# Tuning a minibinder against a staphylococcal deoxyribonucleotidase

The target is the putative 5'(3')-deoxyribonucleotidase of Staphylococcus epidermidis.

Target sequence: MTRQRIAIDMDEVLADTLGAVVKAVNERADLNIKMESLNGKKLKHMIPEHEGLVMDILKEPGFFRNLDVMPHAQEVVKQLNEHYDIYIATAAMDVPTSFHDKYEWLLEYFPFLDPQHFVFCGRKNIILADYLIDDNPKQLEIFEGKSIMFTASHNVYEHRFERVSGWRDVKNYFNSIEK

Starting minibinder: QKKKKEISKEEALKFFEENKGDLDPEVEDEIDDFVDYYLDNDDDELTDELLESYIKMLENEYDKQLGKVVKKFIEKYYQ

In silico complex, binder last:
């Protein structure tokens, strides 16, 4: 009997990366960007003149190591891990200096997961899994299993995919499919 | 007030493919991002200042040739 596999994104799904970036940009560039102003938008599209600062922030040692965990993520992922094979799939190739920080972050906050199931990649369609939980429509559209869109500010107007608005919704989704 | 010439996402991506020349293949995601940004915004939202800032961002942070190709795109389709 083979367990079904769930691939789970890190940034904006397990970790509050955007919140950390916006906070750092506001502090360093003396700005007051509000999270609600990002509905349907990417930060680079609102303040392209500060993309260099954003990239510098992402490359700093410790930035990804110190991210906040999304509400209820640890509890729900632990429960899912009892019935599914959990893989973490992170599109990290744009910031290769983040690999070690992300790995240590996952070990700290998700110690019940098998690190052999951590996948640092670009395109996630190479991952043979039954489900992908991701905020990025471009990853979801190429994935061959069931795509589940985790709500993020940039995707609030996207309608092509099954949507979950947080980890409690993820729990409800998997409970509803006969487990 | 400038106006966008009607273009589909497929047609816009074809423009970038046809002008790919010296572009680094690794900027494919940045091309897709720009096309989405351009198509998702109305004529009155795409100010000259924002588009100039976007082009400078692409030149400084990604690929100088990509900024040039984006400028050509804007000259052709946003008049």

All structures and binding outcomes here are computer predictions, not measurements.

## Mutant 1

Tyr37Trp + Asp40His leaves predicted binding about the same, so the starting design stays. On the binder's second helix, tryptophan rests against the target's His45 just as tyrosine does. His40 reaches target Tyr157, whereas Asp40 has no lasting partner. Losses elsewhere, including the salt bridge from binder Asp36 to target Lys138, may offset that gain.

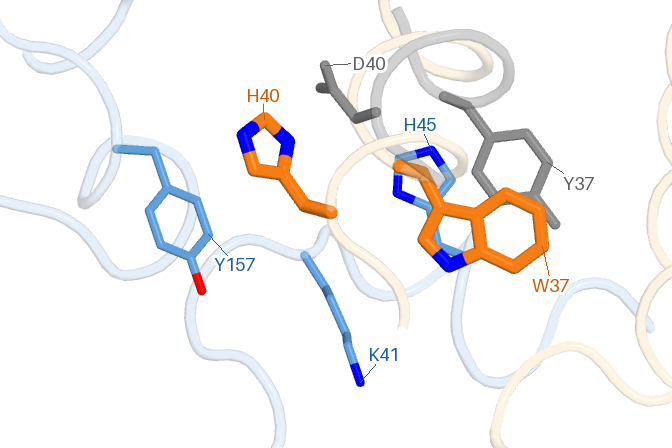
Tyr37Trp + Asp40His, with old side chains in gray, new ones in orange, and target Lys41, His45 and Tyr157 in blue. Each close-up shows one of several predicted models, with close polar atoms joined by dashes; the text counts only contacts that most of the models share.

## Mutant 2

Asp29Glu + Tyr37Val is predicted to weaken binding and is dropped. Originally, Asp29 pairs with target Arg123 and Tyr37 lies against target His45. The mutant cannot be placed reliably, so its contacts are unknown, though valine may be too short to replace an aromatic ring.

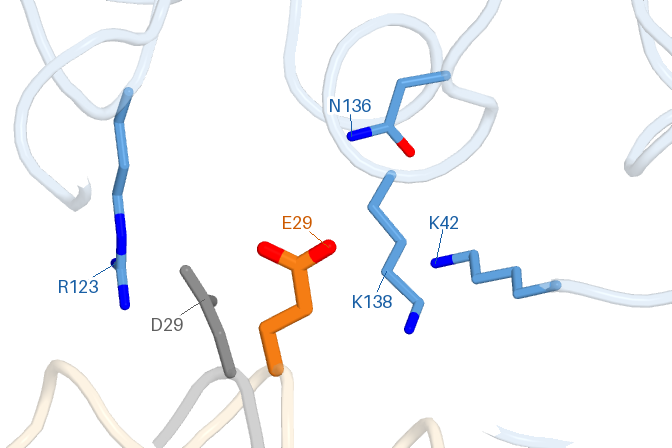
Asp29Glu with target Lys42, Arg123, Asn136 and Lys138.

## Mutant 3

Asn41Ala + Glu61Tyr is predicted to strengthen binding and becomes the best design so far. In the third helix, Tyr61 keeps glutamate's contacts with target Glu51 and Gly52 and adds Met55. An uncharged ring plausibly suits this acidic and greasy patch better than another negative charge does. Loop position 41 stays off the target, but its contribution cannot be separated out.

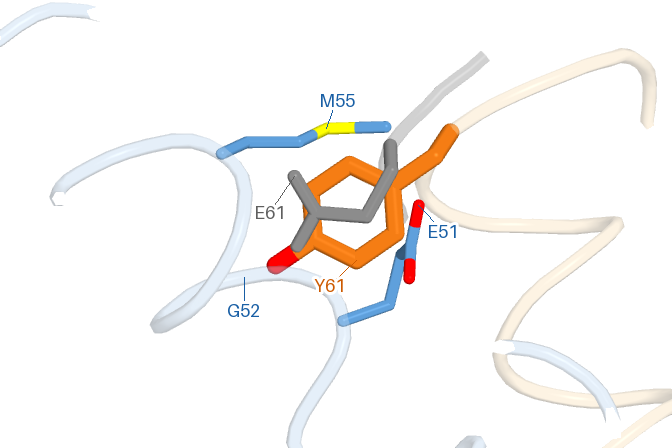
Glu61Tyr beside target Glu51, Gly52 and Met55.

## Mutant 4

With Asp36Met + Tyr61Leu, predicted binding is weaker, and neither substitution is kept. Position 36 has no stable partner before or after, and Leu61 touches the same target residues as tyrosine. Elsewhere, binder Asp32 loses its salt bridge to target Lys138 and binder Glu30 its hydrogen bond to target His45, which may explain the decline.

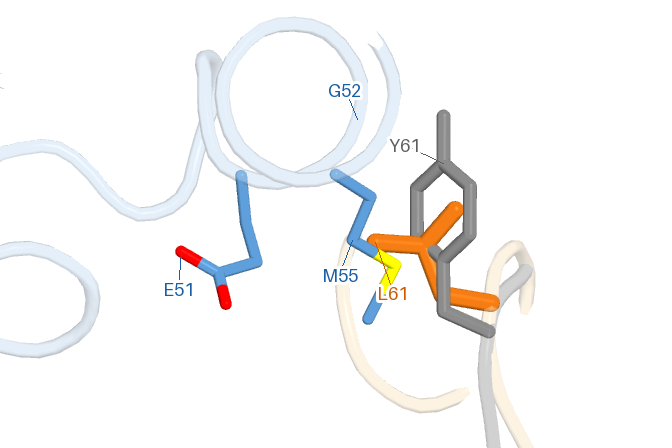
Tyr61Leu with target Glu51, Gly52 and Met55.

## Mutant 5

Asp29Glu + Asp40His is predicted to improve binding, and both substitutions carry forward. Glu29 lies against target Lys138 as aspartate does, keeping an acid near the lysine. Histidine gives the previously unengaged position 40 a contact with target Tyr157. Packing one ring against another is a plausible benefit, although the same contact brings no net gain in mutant 1.

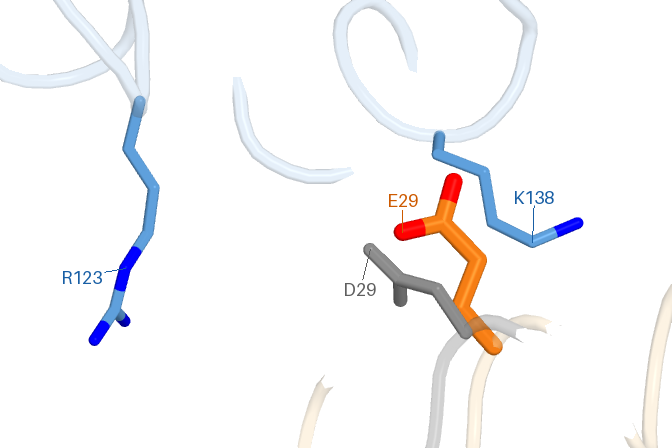
Asp29Glu with target Arg123 and Lys138.

## Mutant 6

Tyr37Trp + Lys64Ile is predicted to boost binding slightly, making this the best design so far. Trp37 keeps tyrosine's contact with target His45 and may cover it better with its broader ring. Position 64, in the fourth helix, does not engage the target in either form, and binder Glu30 loses its hydrogen bond to His45.

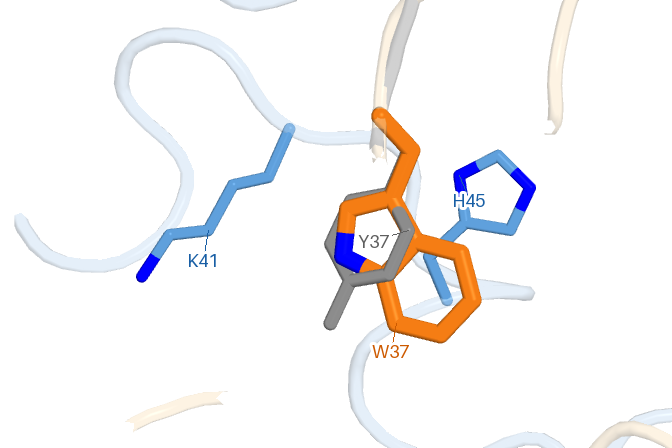
Tyr37Trp beside target Lys41 and His45.

## Mutant 7

Leu50Glu + Met57Leu is predicted to impair binding severely and is discarded. In the best design so far, Leu50 and Met57 both press against target Pro48, and Met57 also meets target Glu51. No dependable arrangement emerges for the mutant. A charge beside the nonpolar proline, a branched replacement for methionine, or both could spoil the fit.

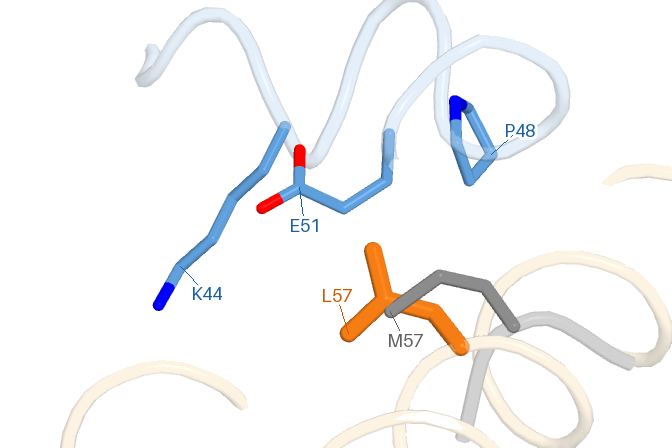
Met57Leu with target Lys44, Pro48 and Glu51.

## Mutant 8

Glu29Lys + Tyr61Phe is predicted to diminish binding, so it is set aside. Position 29 leaves target Lys138 and puts a positive charge near target Lys42 and Lys44, where repulsion is likely. Phe61 preserves tyrosine's packing but lacks the hydroxyl that bonds to the backbone of target Gly52. Binder Asp33 also loses its salt bridge to Lys138.

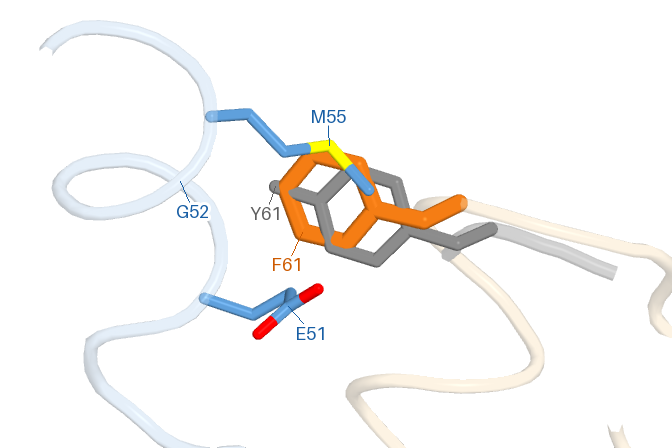
Tyr61Phe beside target Glu51, Gly52 and Met55.

## Mutant 9

After Asp33Thr + Tyr61Asn, predicted binding is essentially unchanged, and the pair is not adopted. Thr33 still touches target Lys42 but gives up aspartate's salt bridges to target Lys42, Lys44 and Lys138. Of tyrosine's target partners, Asn61 retains only Met55. New contacts may compensate, including a salt bridge from binder Glu29 to Lys42.

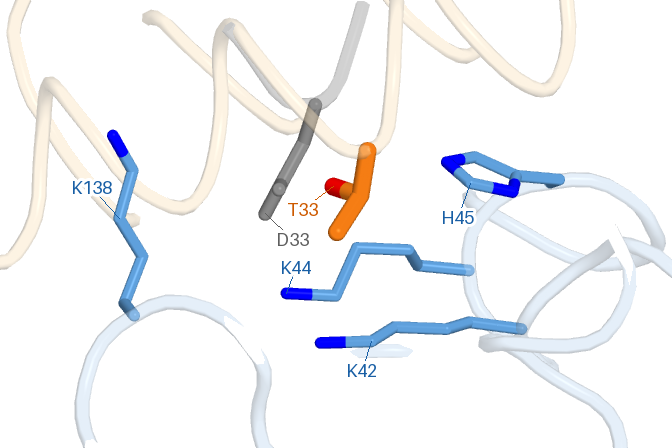
Asp33Thr with target Lys42, Lys44, His45 and Lys138.

## Mutant 10

Glu29Asp + His40Phe + Glu45Trp is predicted to weaken binding and goes no further. Positions 29 and 40 keep their target partners, Lys138 and Tyr157. In the binder's loop, Trp45 trades glutamate's salt bridge with target Lys41 for packing against Lys41 and Met46. The lost charge pair may matter, as may the loss of binder Asp33's packing against target Lys42 and Lys44.

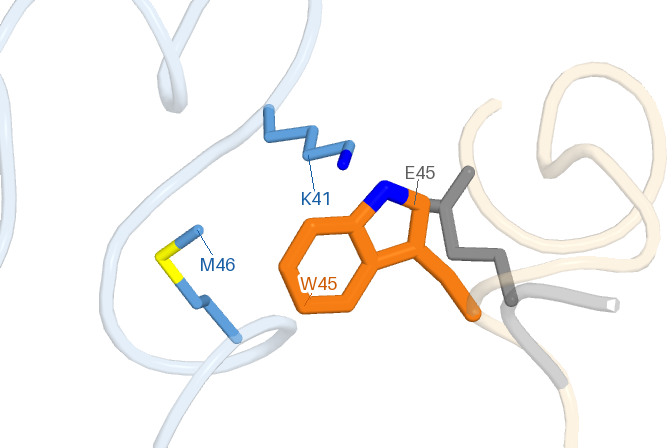
Glu45Trp beside target Lys41 and Met46.

## Mutant 11

With Glu29His + Glu30Asp + Trp37Asp, predicted binding is far weaker, and the mutant is rejected. Beforehand, Glu29 meets target Lys138, Glu30 forms a salt bridge with target Lys44, and Trp37 covers target His45. The new placement is uncertain, but removing one acid, shortening another and losing a large ring could all loosen the second helix's hold.

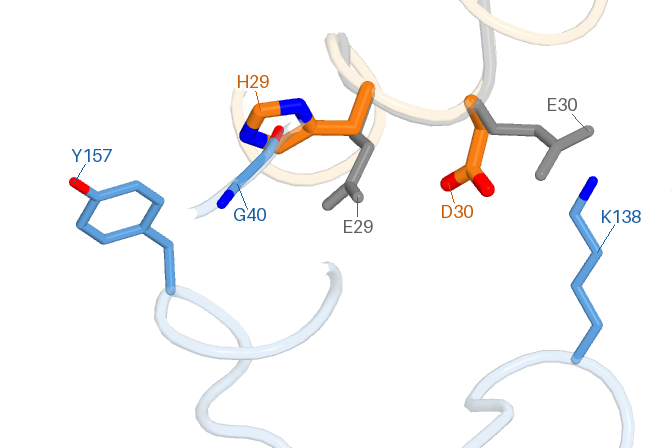
Glu29His + Glu30Asp, with the old binder overlaid on the new pose and target Gly40, Lys138 and Tyr157 drawn.

## Mutant 12

Met57Ile is predicted to diminish binding sharply, so methionine stays. Met57 fits against target Pro48 and Glu51, while the isoleucine version has no trustworthy position on the target. Both side chains are hydrophobic, which suggests that methionine's reach and flexibility are what count. Mutant 7, with leucine here, is consistent with that reading.

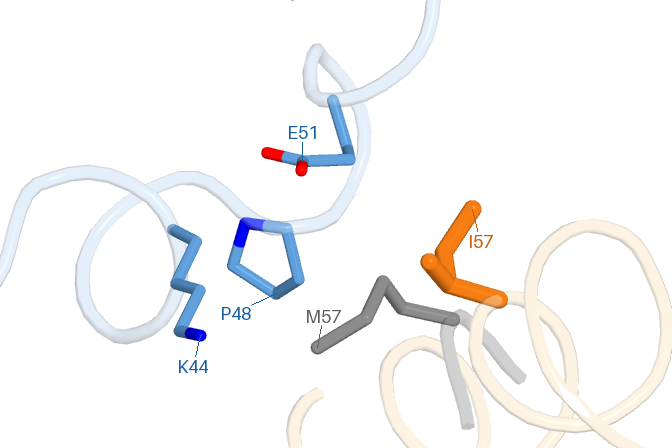
Met57Ile with target Lys44, Pro48 and Glu51.

## Mutant 13

Ile55Val is predicted to improve binding slightly and is carried forward. Neither side chain at this third-helix position holds a contact with the target, and binder Asp33 loses its salt bridge to target Lys138. The contacts do not explain the gain.

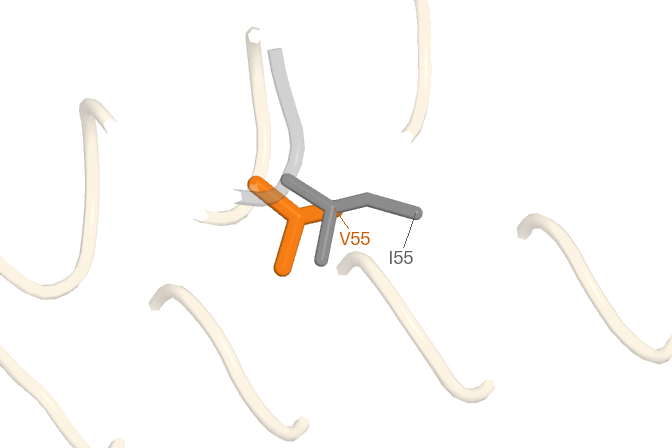
Ile55Val, with no target residue near enough to draw.

## Mutant 14

Trp37Gln + Leu50Val is predicted to weaken binding greatly and is dropped. It removes the ring lying on target His45 and shortens the side chain touching target Pro48. Lost packing is a reasonable guess at the cause, but the modelled complex is too uncertain to show what the replacements do.

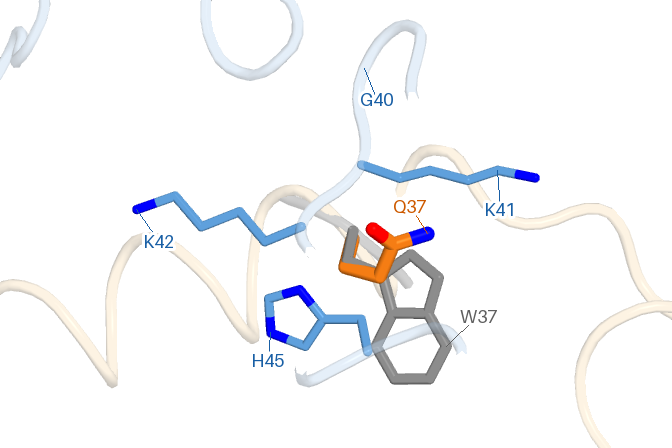
Trp37Gln with target Gly40, Lys41, Lys42 and His45.

## Mutant 15

Asp24Pro + Tyr61Lys makes little difference to predicted binding, and the best design so far stands. Loop position 24 remains unengaged. Lys61 exchanges tyrosine's packing against target Glu51, Gly52 and Met55 for a salt bridge to Glu51. That charge pair, along with a restored bridge from binder Asp33 to target Lys138, may make up for the ring.

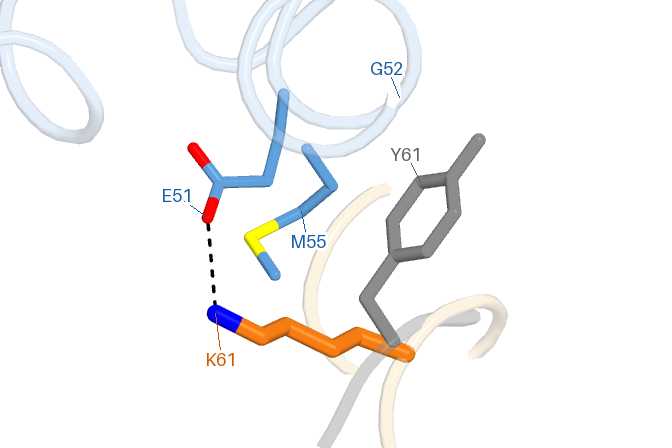
Tyr61Lys beside target Glu51, Gly52 and Met55.

## Mutant 16

For Trp37Phe + His40Asp + Tyr61Gln, predicted binding is much weaker, and nothing is kept. Phe37 still meets target His45, but Asp40 lets go of target Tyr157, and Gln61 touches target Glu51 without reaching Gly52 or Met55. Like charges also approach: binder Lys9 nears target Lys138, and binder Glu29 nears target Asp94. Reduced packing and added repulsion probably combine.

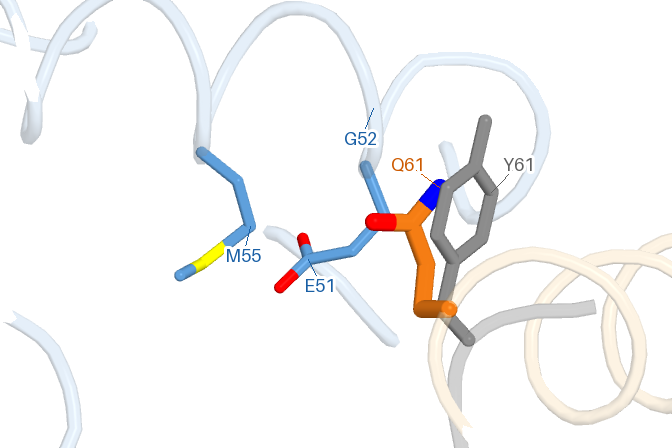
Tyr61Gln with target Glu51, Gly52 and Met55.

## Mutant 17

Trp37Tyr + His40Asp is predicted to impair binding heavily and is discarded. Tyr37 keeps the contact with target His45, but position 40 again loses target Tyr157, and binder Lys9 again approaches target Lys138. This reverses the substitutions that are neutral in mutant 1, so their value appears to depend on the rest of the binder.

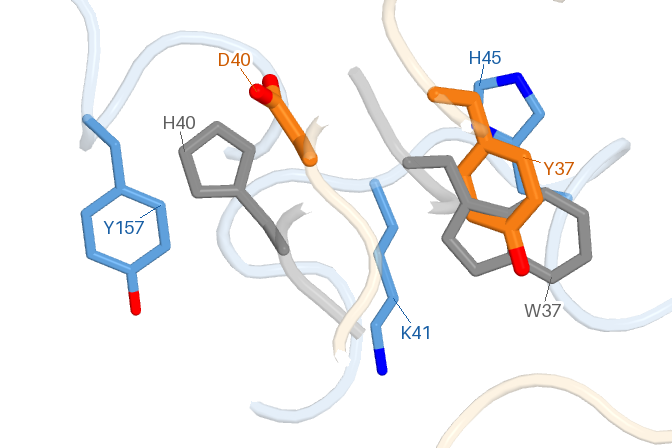
Trp37Tyr + His40Asp with target Lys41, His45 and Tyr157.

## Mutant 18

With Lys5Val + Asp36Met + Glu59Ile, predicted binding is stronger, giving a new best design so far. Unlike aspartate, Met36 settles against target Tyr157, whose ring suits a flexible nonpolar partner. Positions 5 and 59 stay off the interface. Binder Glu28 and Glu29 gain salt bridges to target Lys138 and Lys42, respectively, although binder Lys9 nears target Arg160. Met36 cannot take sole credit, and in mutant 4 it finds no partner.

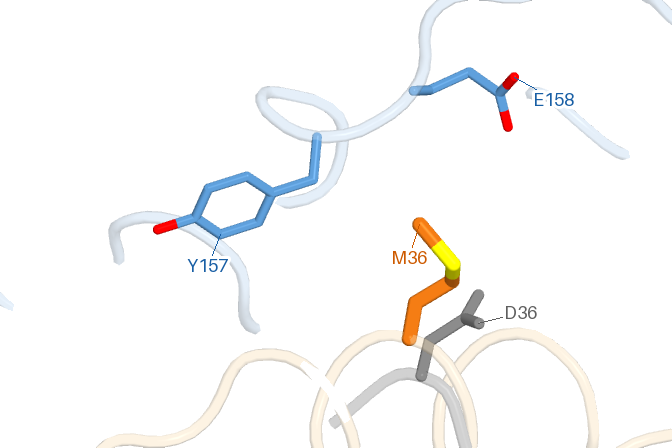
Asp36Met beside target Tyr157 and Glu158.

## Mutant 19

Ile7Val + His40Asn + Tyr61Phe is predicted to diminish binding and is not retained. Loop position 7 has no target partner either way. Asn40 still touches target Tyr157, and Phe61 still covers target Glu51, Gly52 and Met55. The cost may lie in losing histidine's ring, tyrosine's hydroxyl, or the salt bridge from binder Glu28 to target Lys138.

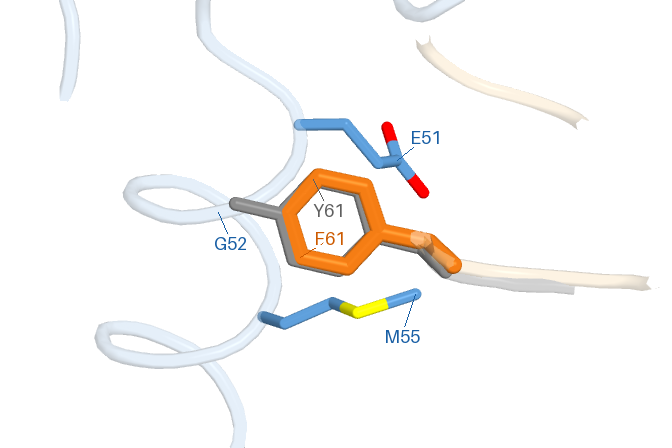
Tyr61Phe with target Glu51, Gly52 and Met55.

## The final design

Mutant 18 is the overall best, with far stronger predicted binding than the starting design. It carries Lys5Val + Asp29Glu + Asp36Met + Tyr37Trp + Asp40His + Asn41Ala + Ile55Val + Glu59Ile + Glu61Tyr + Lys64Ile, and its interface is modelled with confidence.

Final sequence: QKKKVEISKEEALKFFEENKGDLDPEVEEEIDDFVMWYLHADDDELTDELLESYVKMLINYYDIQLGKVVKKFIEKYYQ

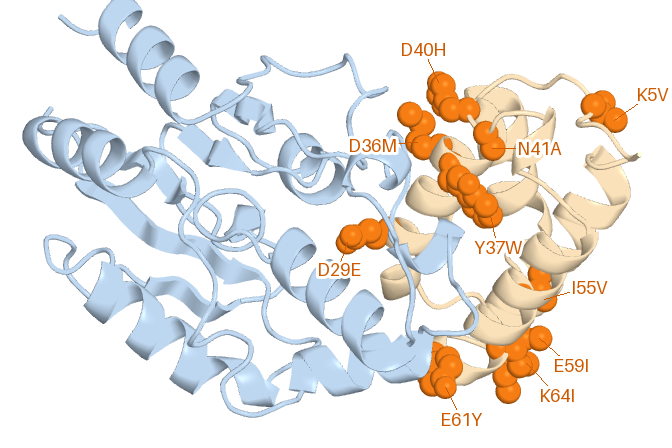
The final complex, with the target in pale blue, the binder in pale orange, and side chains that differ from the start as orange spheres.

## What this target wants from a binder

The predictions favor an acidic second helix facing the target's lysines. Binder Glu28 and Asp32 pair with target Lys138, binder Glu29 and Asp33 with Lys42, and binder Glu30 with Lys44. The binder's loop adds Glu45 opposite target Lys41. Not every acid seems essential, since a mutant carrying Thr33 holds level.

They also favor broad packing surfaces farther along that helix: Trp37 against target Lys41 and His45, and Met36 and His40 against target Tyr157. Trp37 and His40 are best kept together.

On the third helix, the clearest preference is for flexible Met57 against target Lys44, Pro48 and Glu51, with binder Leu50 and Tyr54 also covering Pro48. Binder Tyr61 and Tyr62 meet target Glu51 and Met55. Position 61 looks more forgiving, as mutants carrying lysine or asparagine there fare about as well.

The predictions argue against branched residues at binder position 57. More tentatively, because these substitutions come in combinations, they disfavor a positive charge at 29, a nonaromatic residue at 37, a return to aspartate at 40, and a charged or shorter side chain at 50.